# Side chains at the interface of a minibinder and a Vibrio prolyl isomerase

Target, a Vibrio peptidyl-prolyl cis-trans isomerase or one domain of it: MKVHYHGELLDGTVFDSSVERGEPISFGLNQVIKGWQEGVQLMVVGEKTRFYIPSNLGYGKNGTGPIPPSAVLIFDVELLAIE

Starting binder, 74 residues long: QNLPRRREIFILNLSPEDIIDENGKFDIKAAKSAVQIMKIGRENPYVKEQIEKLKEEFKKKSLEPLEEFLKLLQ

Structure prediction before any mutation:
Amino acid sequence: MKVHYHGELLDGTVFDSSVERGEPISFGLNQVIKGWQEGVQLMVVGEKTRFYIPSNLGYGKNGTGPIPPSAVLIFDVELLAIE
Amino acid sequence: QNLPRRREIFILNLSPEDIIDENGKFDIKAAKSAVQIMKIGRENPYVKEQIEKLKEEFKKKSLEPLEEFLKLLQ
Repeated sequence: MKVHYHGELLDGTVFDSSVERGEPISFGLNQVIKGWQEGVQLMVVGEKTRFYIPSNLGYGKNGTGPIPPSAVLIFDVELLAIE
Repeated sequence: QNLPRRREIFILNLSPEDIIDENGKFDIKAAKSAVQIMKIGRENPYVKEQIEKLKEEFKKKSLEPLEEFLKLLQ
């Protein structure tokens, strides 16, 4: 899948954004968090969707980098292509 | 071509194993994030459906009642 995405914490902290970098990214489903795997299957090409992902379907109790432990993730995802 | 509409999807396709630890006790940190999403999306039909499905799984496995846990996180 080829996407543009923008990820925020509930407090509005941006932790990752292809939109801010200006370049879409291609991912395999096996490369993304479980919350994305569940959410993207509901999308069609051309859709833009906001996902609310609980921590156990994201980065869990440990977090990663800018994502604190047990964080809810908000992703805006635009599905550009299925490859 | 239809103009895409932004929609919200609340990811709550959870099983009891996603919320409880290996001893069958609620993992409060993991469950807290799910409760936050349930509150944000409380009027969403999918969220309501997922909550009911999860309640039934807790009953089927003779686990603690999920609704009592949700009250404690208010």

Every structure and outcome described here came from a model's prediction rather than from an experiment.

The site had two adjoining parts. Binder residues R7 to I11 ran alongside a target strand, pairing their backbone with target K48, R50 and Y52. The binder's next loop and first helix covered the target loop from P54 to L57 and reached target L10 and V72. Each variant was made from, and compared with, the working design, meaning the best one so far.

## The strand and its surroundings

The first variant combined N to R at position 13 with I to F at position 40, and predicted binding got worse. Binder N13 had rested against target E38, and binder I40 against target Y52. The variant could not be placed reliably on the target, so neither replacement could be singled out. Both were dropped.

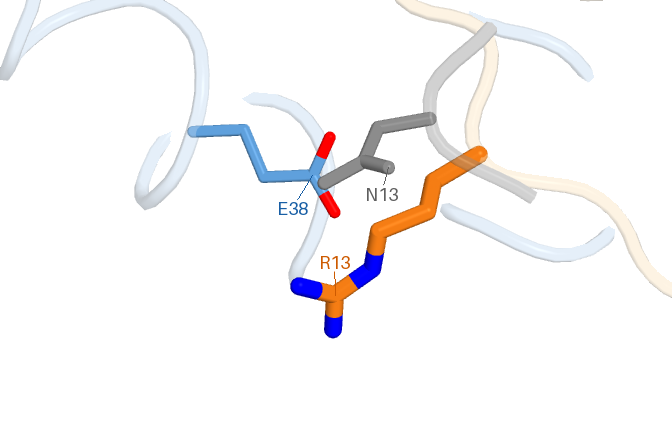
N to R at position 13 near target E38, with the old side chain in gray, the new one in orange and the target in blue. Dashes in these pictures mark polar contacts in a single prediction; the text goes by what most predictions agree on, which may be fewer bonds.

In the model, P to S at position 4 with E to Q at position 8 appeared neutral. Binder P4 had only grazed target G46 and E47, and serine made no lasting contact. Binder Q8 lay against target Y52 and hydrogen-bonded to it as glutamate had, suggesting that this contact needed no charge. Neither was kept.

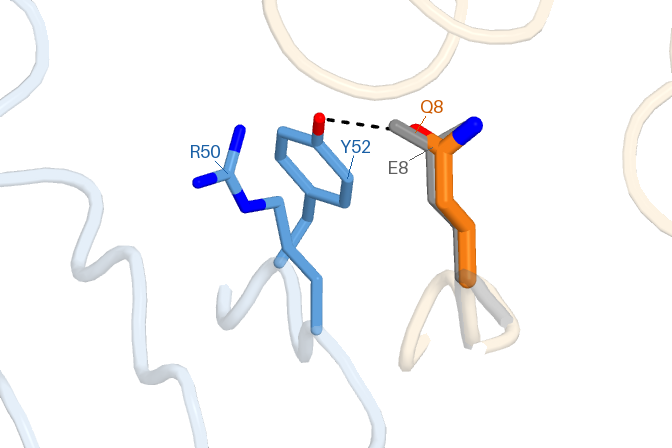
E to Q at position 8, with target R50 and Y52.

With K to E at position 29 and Q to R at position 50, binding was expected to increase, and this variant became the working design. Binder residue 29, in the first helix, brushed target S55 and S70 before and after, while binder residue 50, in the second, had no stable target contact. The contacts did not explain the gain or assign it to either replacement.

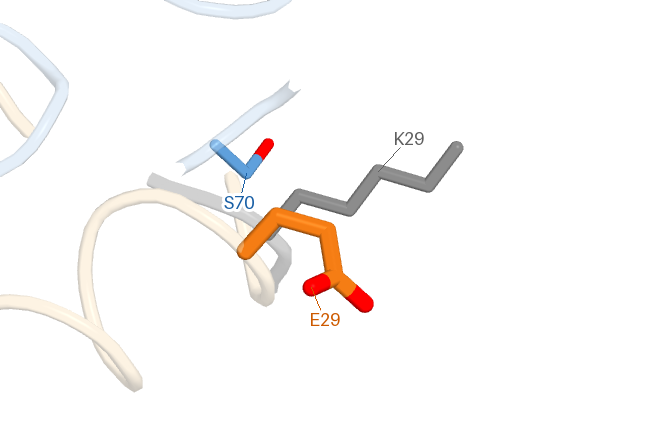
K to E at position 29, with target S70.

The variant with I to N at position 9 was predicted to bind about as well as the working design, and was not kept. Isoleucine had nestled against target L42, T49 and F51. Asparagine retained only F51 of these, and binder R7 lost its hydrogen bond to the target L42 backbone. Backbone pairing with target R50 and Y52 survived, which may explain the tolerance.

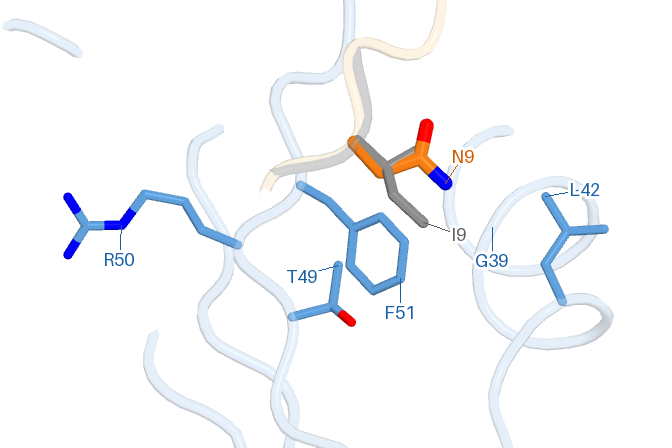
I to N at position 9, with target G39, L42, T49, R50 and F51.

For F to W at position 10 with D to W at position 18, the modelled interface was likely worse, and both were discarded. Binder W10 still lay on target Y52, and binder W18 kept the backbone hydrogen bond to target N56 while also leaning on it. However, binder L14 lost target L57 and binder I40 lost target Y52. One or both bulky rings may have displaced their neighbours.

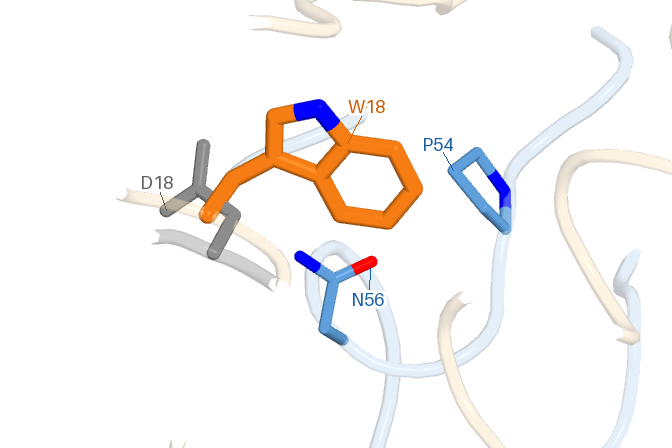
D to W at position 18, with target P54 and N56.

When it came to F to Q at position 10 with E to G at position 29, predicted binding stayed about where it was. Glutamine still rested on target Y52, and glycine, like glutamate, only skimmed target S55 and S70. Binder E8 gained contact with target R50, while binder I11 traded target P54 for E38. A ring at position 10 seemed dispensable in this pairing, which was not adopted.

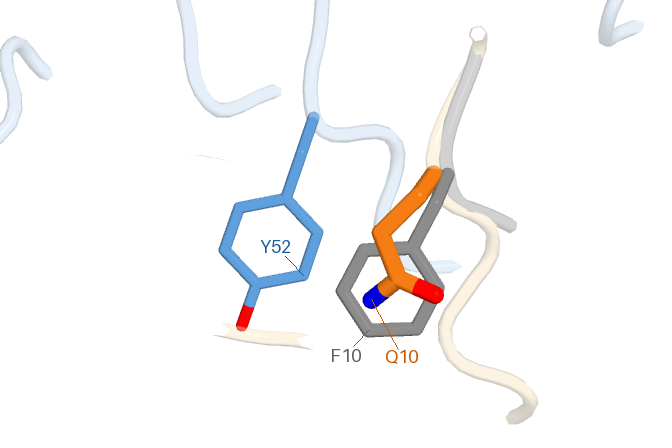
F to Q at position 10, with target Y52.

## The loops and the first helix

According to the prediction, I to F at position 19 appeared to boost binding, and it joined the working design. This loop residue had made no stable target contact, and the new ring only grazed target N56. Binder L14 gained contact with target N56 and binder I11 with target E38, while binder S33 lost its packing against target P54 and S55. The benefit may have been indirect, through a resettled loop.

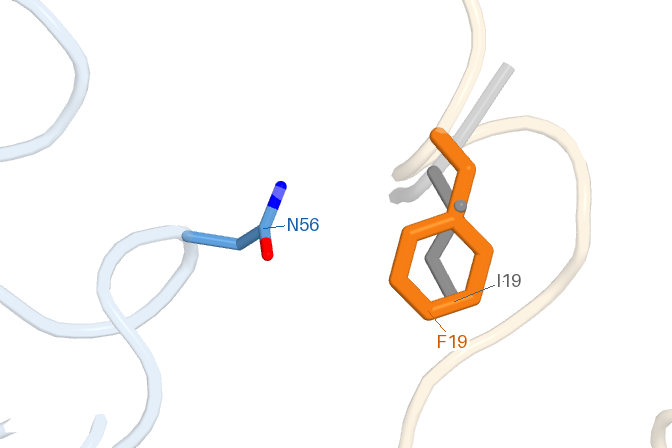
I to F at position 19, with target N56.

Once D to Q at position 21 and Q to L at position 36 were introduced, binding was expected to stay level. Binder Q21 hydrogen-bonded to target K61, which aspartate had scarcely reached. Binder L36 covered target L10 and V72 as glutamine had. Together, an extra hydrogen bond and a greasier side chain brought no evident advantage, and neither was retained.

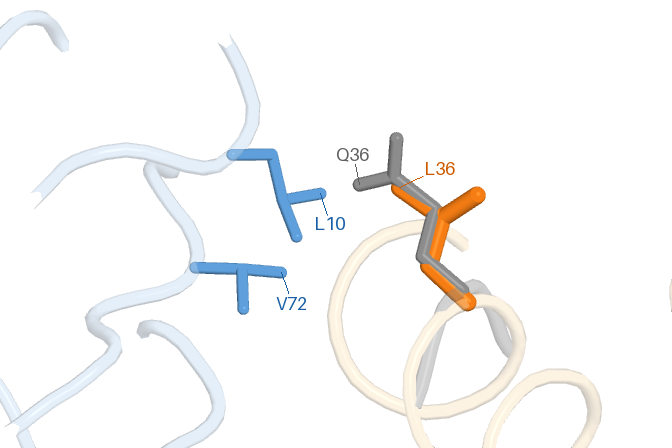
Q to L at position 36, with target L10 and V72.

The variant with F to K at position 10 and S to Y at position 33 was predicted to bind far less tightly, and was rejected. Binder F10 had lain on target Y52, and binder S33 had hydrogen-bonded to the backbone and side chain of target S55. No dependable bound arrangement emerged. Tyrosine may have been too large for the serine's place, although the lysine could also have contributed.

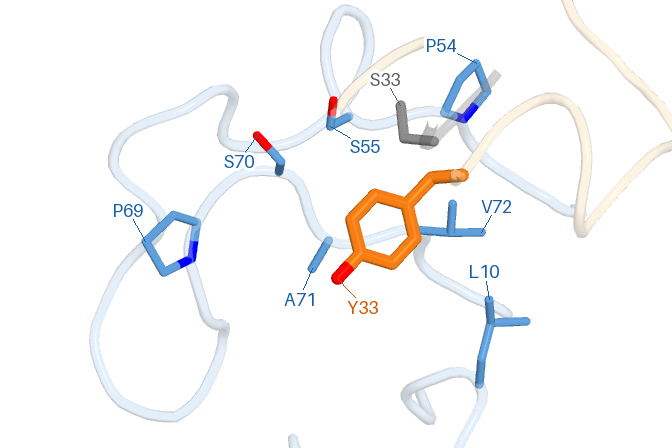
S to Y at position 33, with target residues including P54, S55, S70 and V72.

For K to Y at position 61 of the binder, the computed interface was likely better, and the replacement was carried forward. Neither side chain made steady contact with the target. Elsewhere, binder E29 gained backbone and side-chain hydrogen bonds to target S70, and binder A30 a backbone hydrogen bond to target N56, while binder I11 lost target E38. The tyrosine may have helped seat the first helix from a distance.

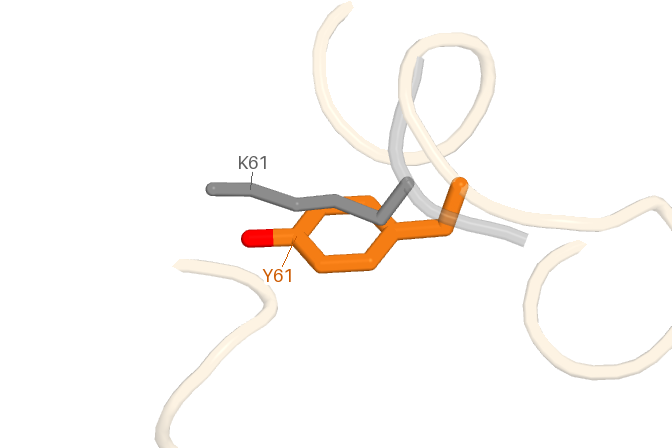
K to Y at binder position 61, with no target residue near enough to draw.

As for I to F at position 40, now on its own, predicted binding got worse, so isoleucine stayed. The ring still met target Y52, but binder I11 lost contact with target P54. Both residues are hydrophobic, so size or shape was the likelier problem beside a tyrosine already shared by several binder side chains.

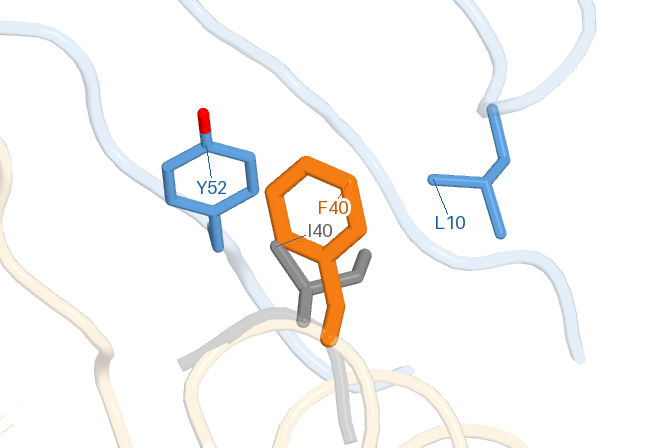
I to F at position 40, with target L10 and Y52.

In the calculation, L to M at position 14 appeared to compromise binding, and it was dropped. Leucine had touched target P54, N56 and L57, whereas methionine reached only P54. The hydrogen bonds from binder E29 and A30 to target S70 and N56 also disappeared. Branched leucine probably fitted this loop better than a flexible, unbranched chain.

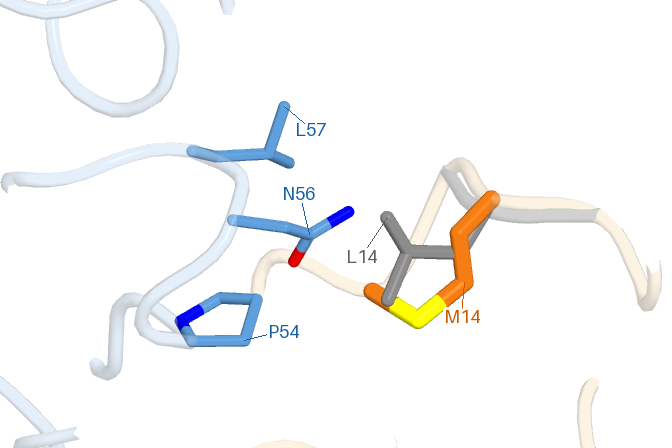
L to M at position 14, with target P54, N56 and L57.

## Across the strand and the helix face

With I replacing F at position 10, binding was expected to decrease, and phenylalanine was kept. Isoleucine still touched target Y52, and new contacts appeared, including backbone pairing between binder R5 and target K48. But binder I11 lost its packing against target Y52 and P54, and binder E29 lost a hydrogen bond to target S70. Since glutamine had been tolerated in a paired variant, branching close to the backbone may have mattered more than losing the ring.

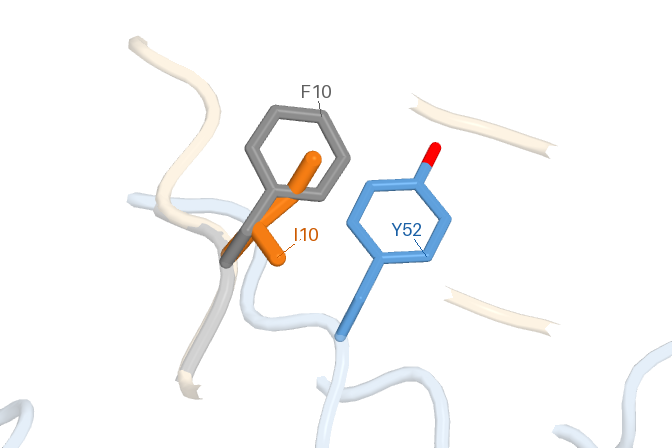
F to I at position 10, with target Y52.

The variant with I to Y at position 11 was predicted to bind far more weakly, and was discarded. Tyrosine kept the contacts with target F51, Y52 and I53 and hydrogen-bonded to the backbone of target G35, but gave up target P54. Binder I9 lost target L42, and binder L14 lost target P54 and N56. The longer side chain probably wedged its neighbours away, costing more than the new bond returned.

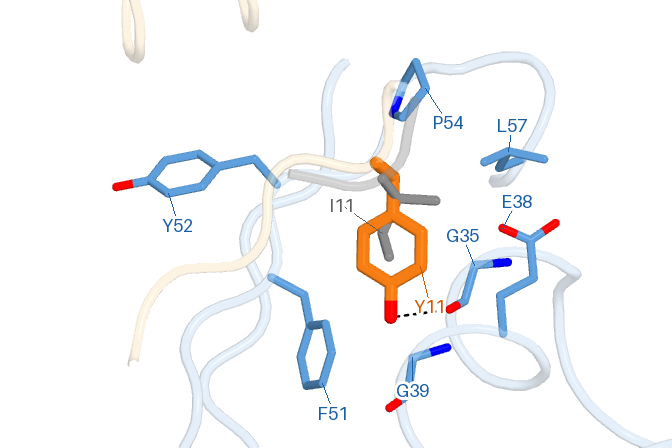
I to Y at position 11, with target residues including G35, F51, Y52 and P54.

For P to S at position 4 alone, the modelled interface was likely on a par with the working design, which stayed unchanged. Only a glancing contact with target E47 was lost. As in the earlier paired variant, this peripheral position seemed to matter little.

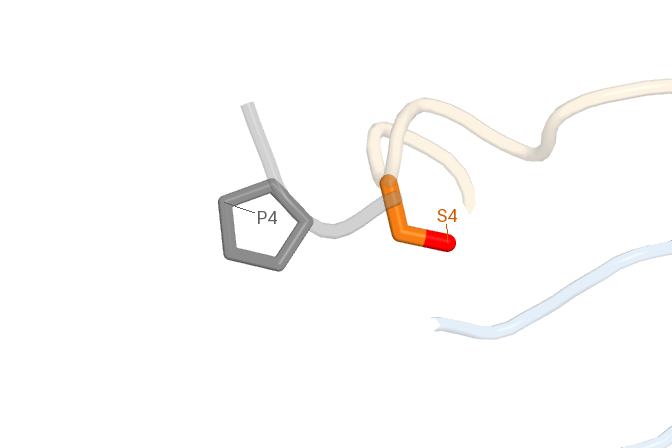
P to S at position 4, with the old binder laid onto the new pose and no target residue near enough to draw.

When it came to E to K at position 29 with S to I at position 33, predicted binding got much worse, and neither was kept. Binder K29 lost the hydrogen bonds to target S70. Binder I33 pressed against target P54, S55 and S70 but, lacking a hydroxyl, no longer hydrogen-bonded to S55. Binder L14 and A30 also lost target N56, and binder Q36 lost target V72. A disrupted polar network was a plausible cause, though each replacement's share was unknown.

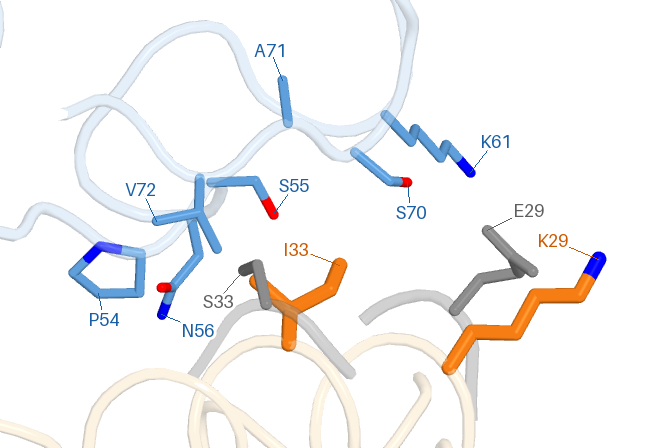
S to I at position 33 and E to K at position 29, with target residues including P54, S55, N56 and S70.

By the model's estimate, I to D at position 9 appeared to weaken binding, and it was rejected. Aspartate kept the backbone pairing and touched target T49 and F51, but lost target L42. Binder I11 lost target P54, binder E29 lost its bonds to target S70, and binder R6 came near the similarly charged target K48. Because asparagine had been tolerated, the likely cost was a negative charge beside a hydrophobic patch.

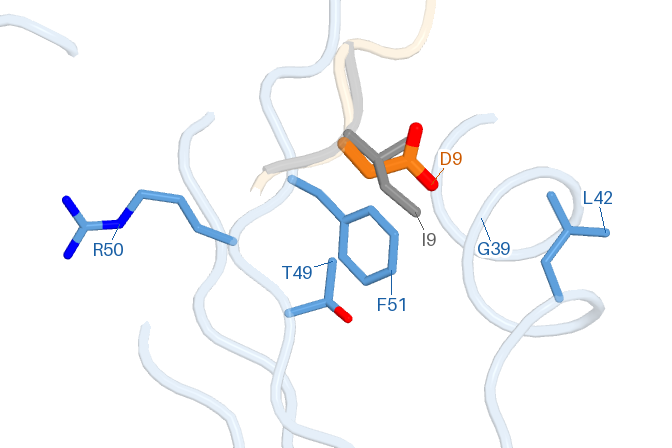
I to D at position 9, with target G39, L42, T49, R50 and F51.

Once A to I at position 30 was introduced, binding was expected to fall sharply, so alanine stayed. Isoleucine leaned on target N56 and K61 but lost the backbone hydrogen bond to N56. Binder L14 lost target P54 and N56, and binder E29 its backbone bond to target S70. The added bulk probably kept the helix from approaching closely.

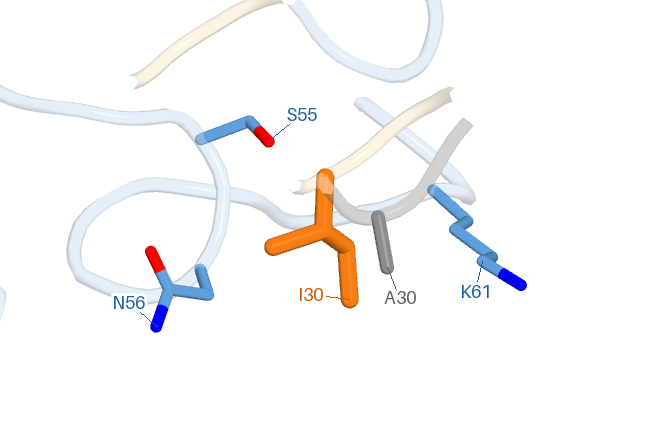
A to I at position 30, with target S55, N56 and K61.

## The whole interface

The best design carried K to E at position 29, Q to R at position 50, I to F at position 19 and K to Y at position 61. It was predicted to bind far better than the start, with a confidently modelled interface that included a salt bridge from binder D27 to target K61.

Final binder: QNLPRRREIFILNLSPEDFIDENGKFDIEAAKSAVQIMKIGRENPYVKERIEKLKEEFKKYSLEPLEEFLKLLQ

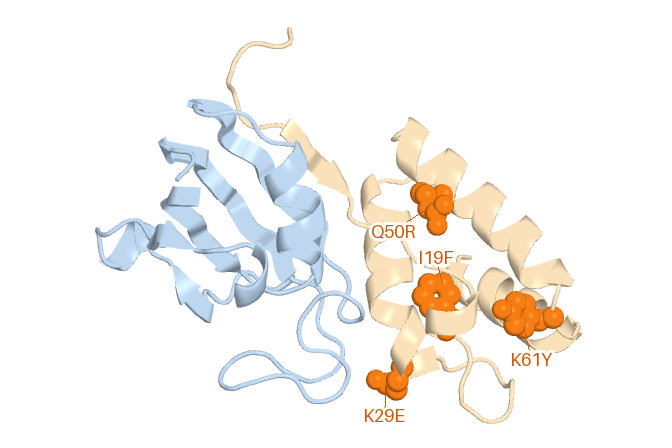
The final complex, with the target in pale blue, the binder in pale orange and side chains that differ from the start as orange spheres.

The predictions favored a binder strand paired with target K48, R50 and Y52, with binder R6 and R7 forming salt bridges to target D76 and E47. Along the binder, they favored an uncharged residue at position 9, phenylalanine or perhaps glutamine at 10, and branched aliphatic side chains around target F51 to L57: isoleucine at 11 and 40, and leucine at 14. Binder I37 also covered this surface but was never varied.

On the helix, they favored small residues close to the target, with alanine at 30 bonding through its backbone to target N56 and serine at 33 bonding to target S55. Glutamate at 29 engaged target S70, although its contribution was never isolated.

The predictions argued against aspartate at 9, isoleucine at 10, larger rings at 11 or 40, methionine at 14 and added bulk at 30. Bulk at 33 was also suspect, though tested only in pairs. The predicted gains came from positions with little or no direct target contact, while the central side chains were left as they began.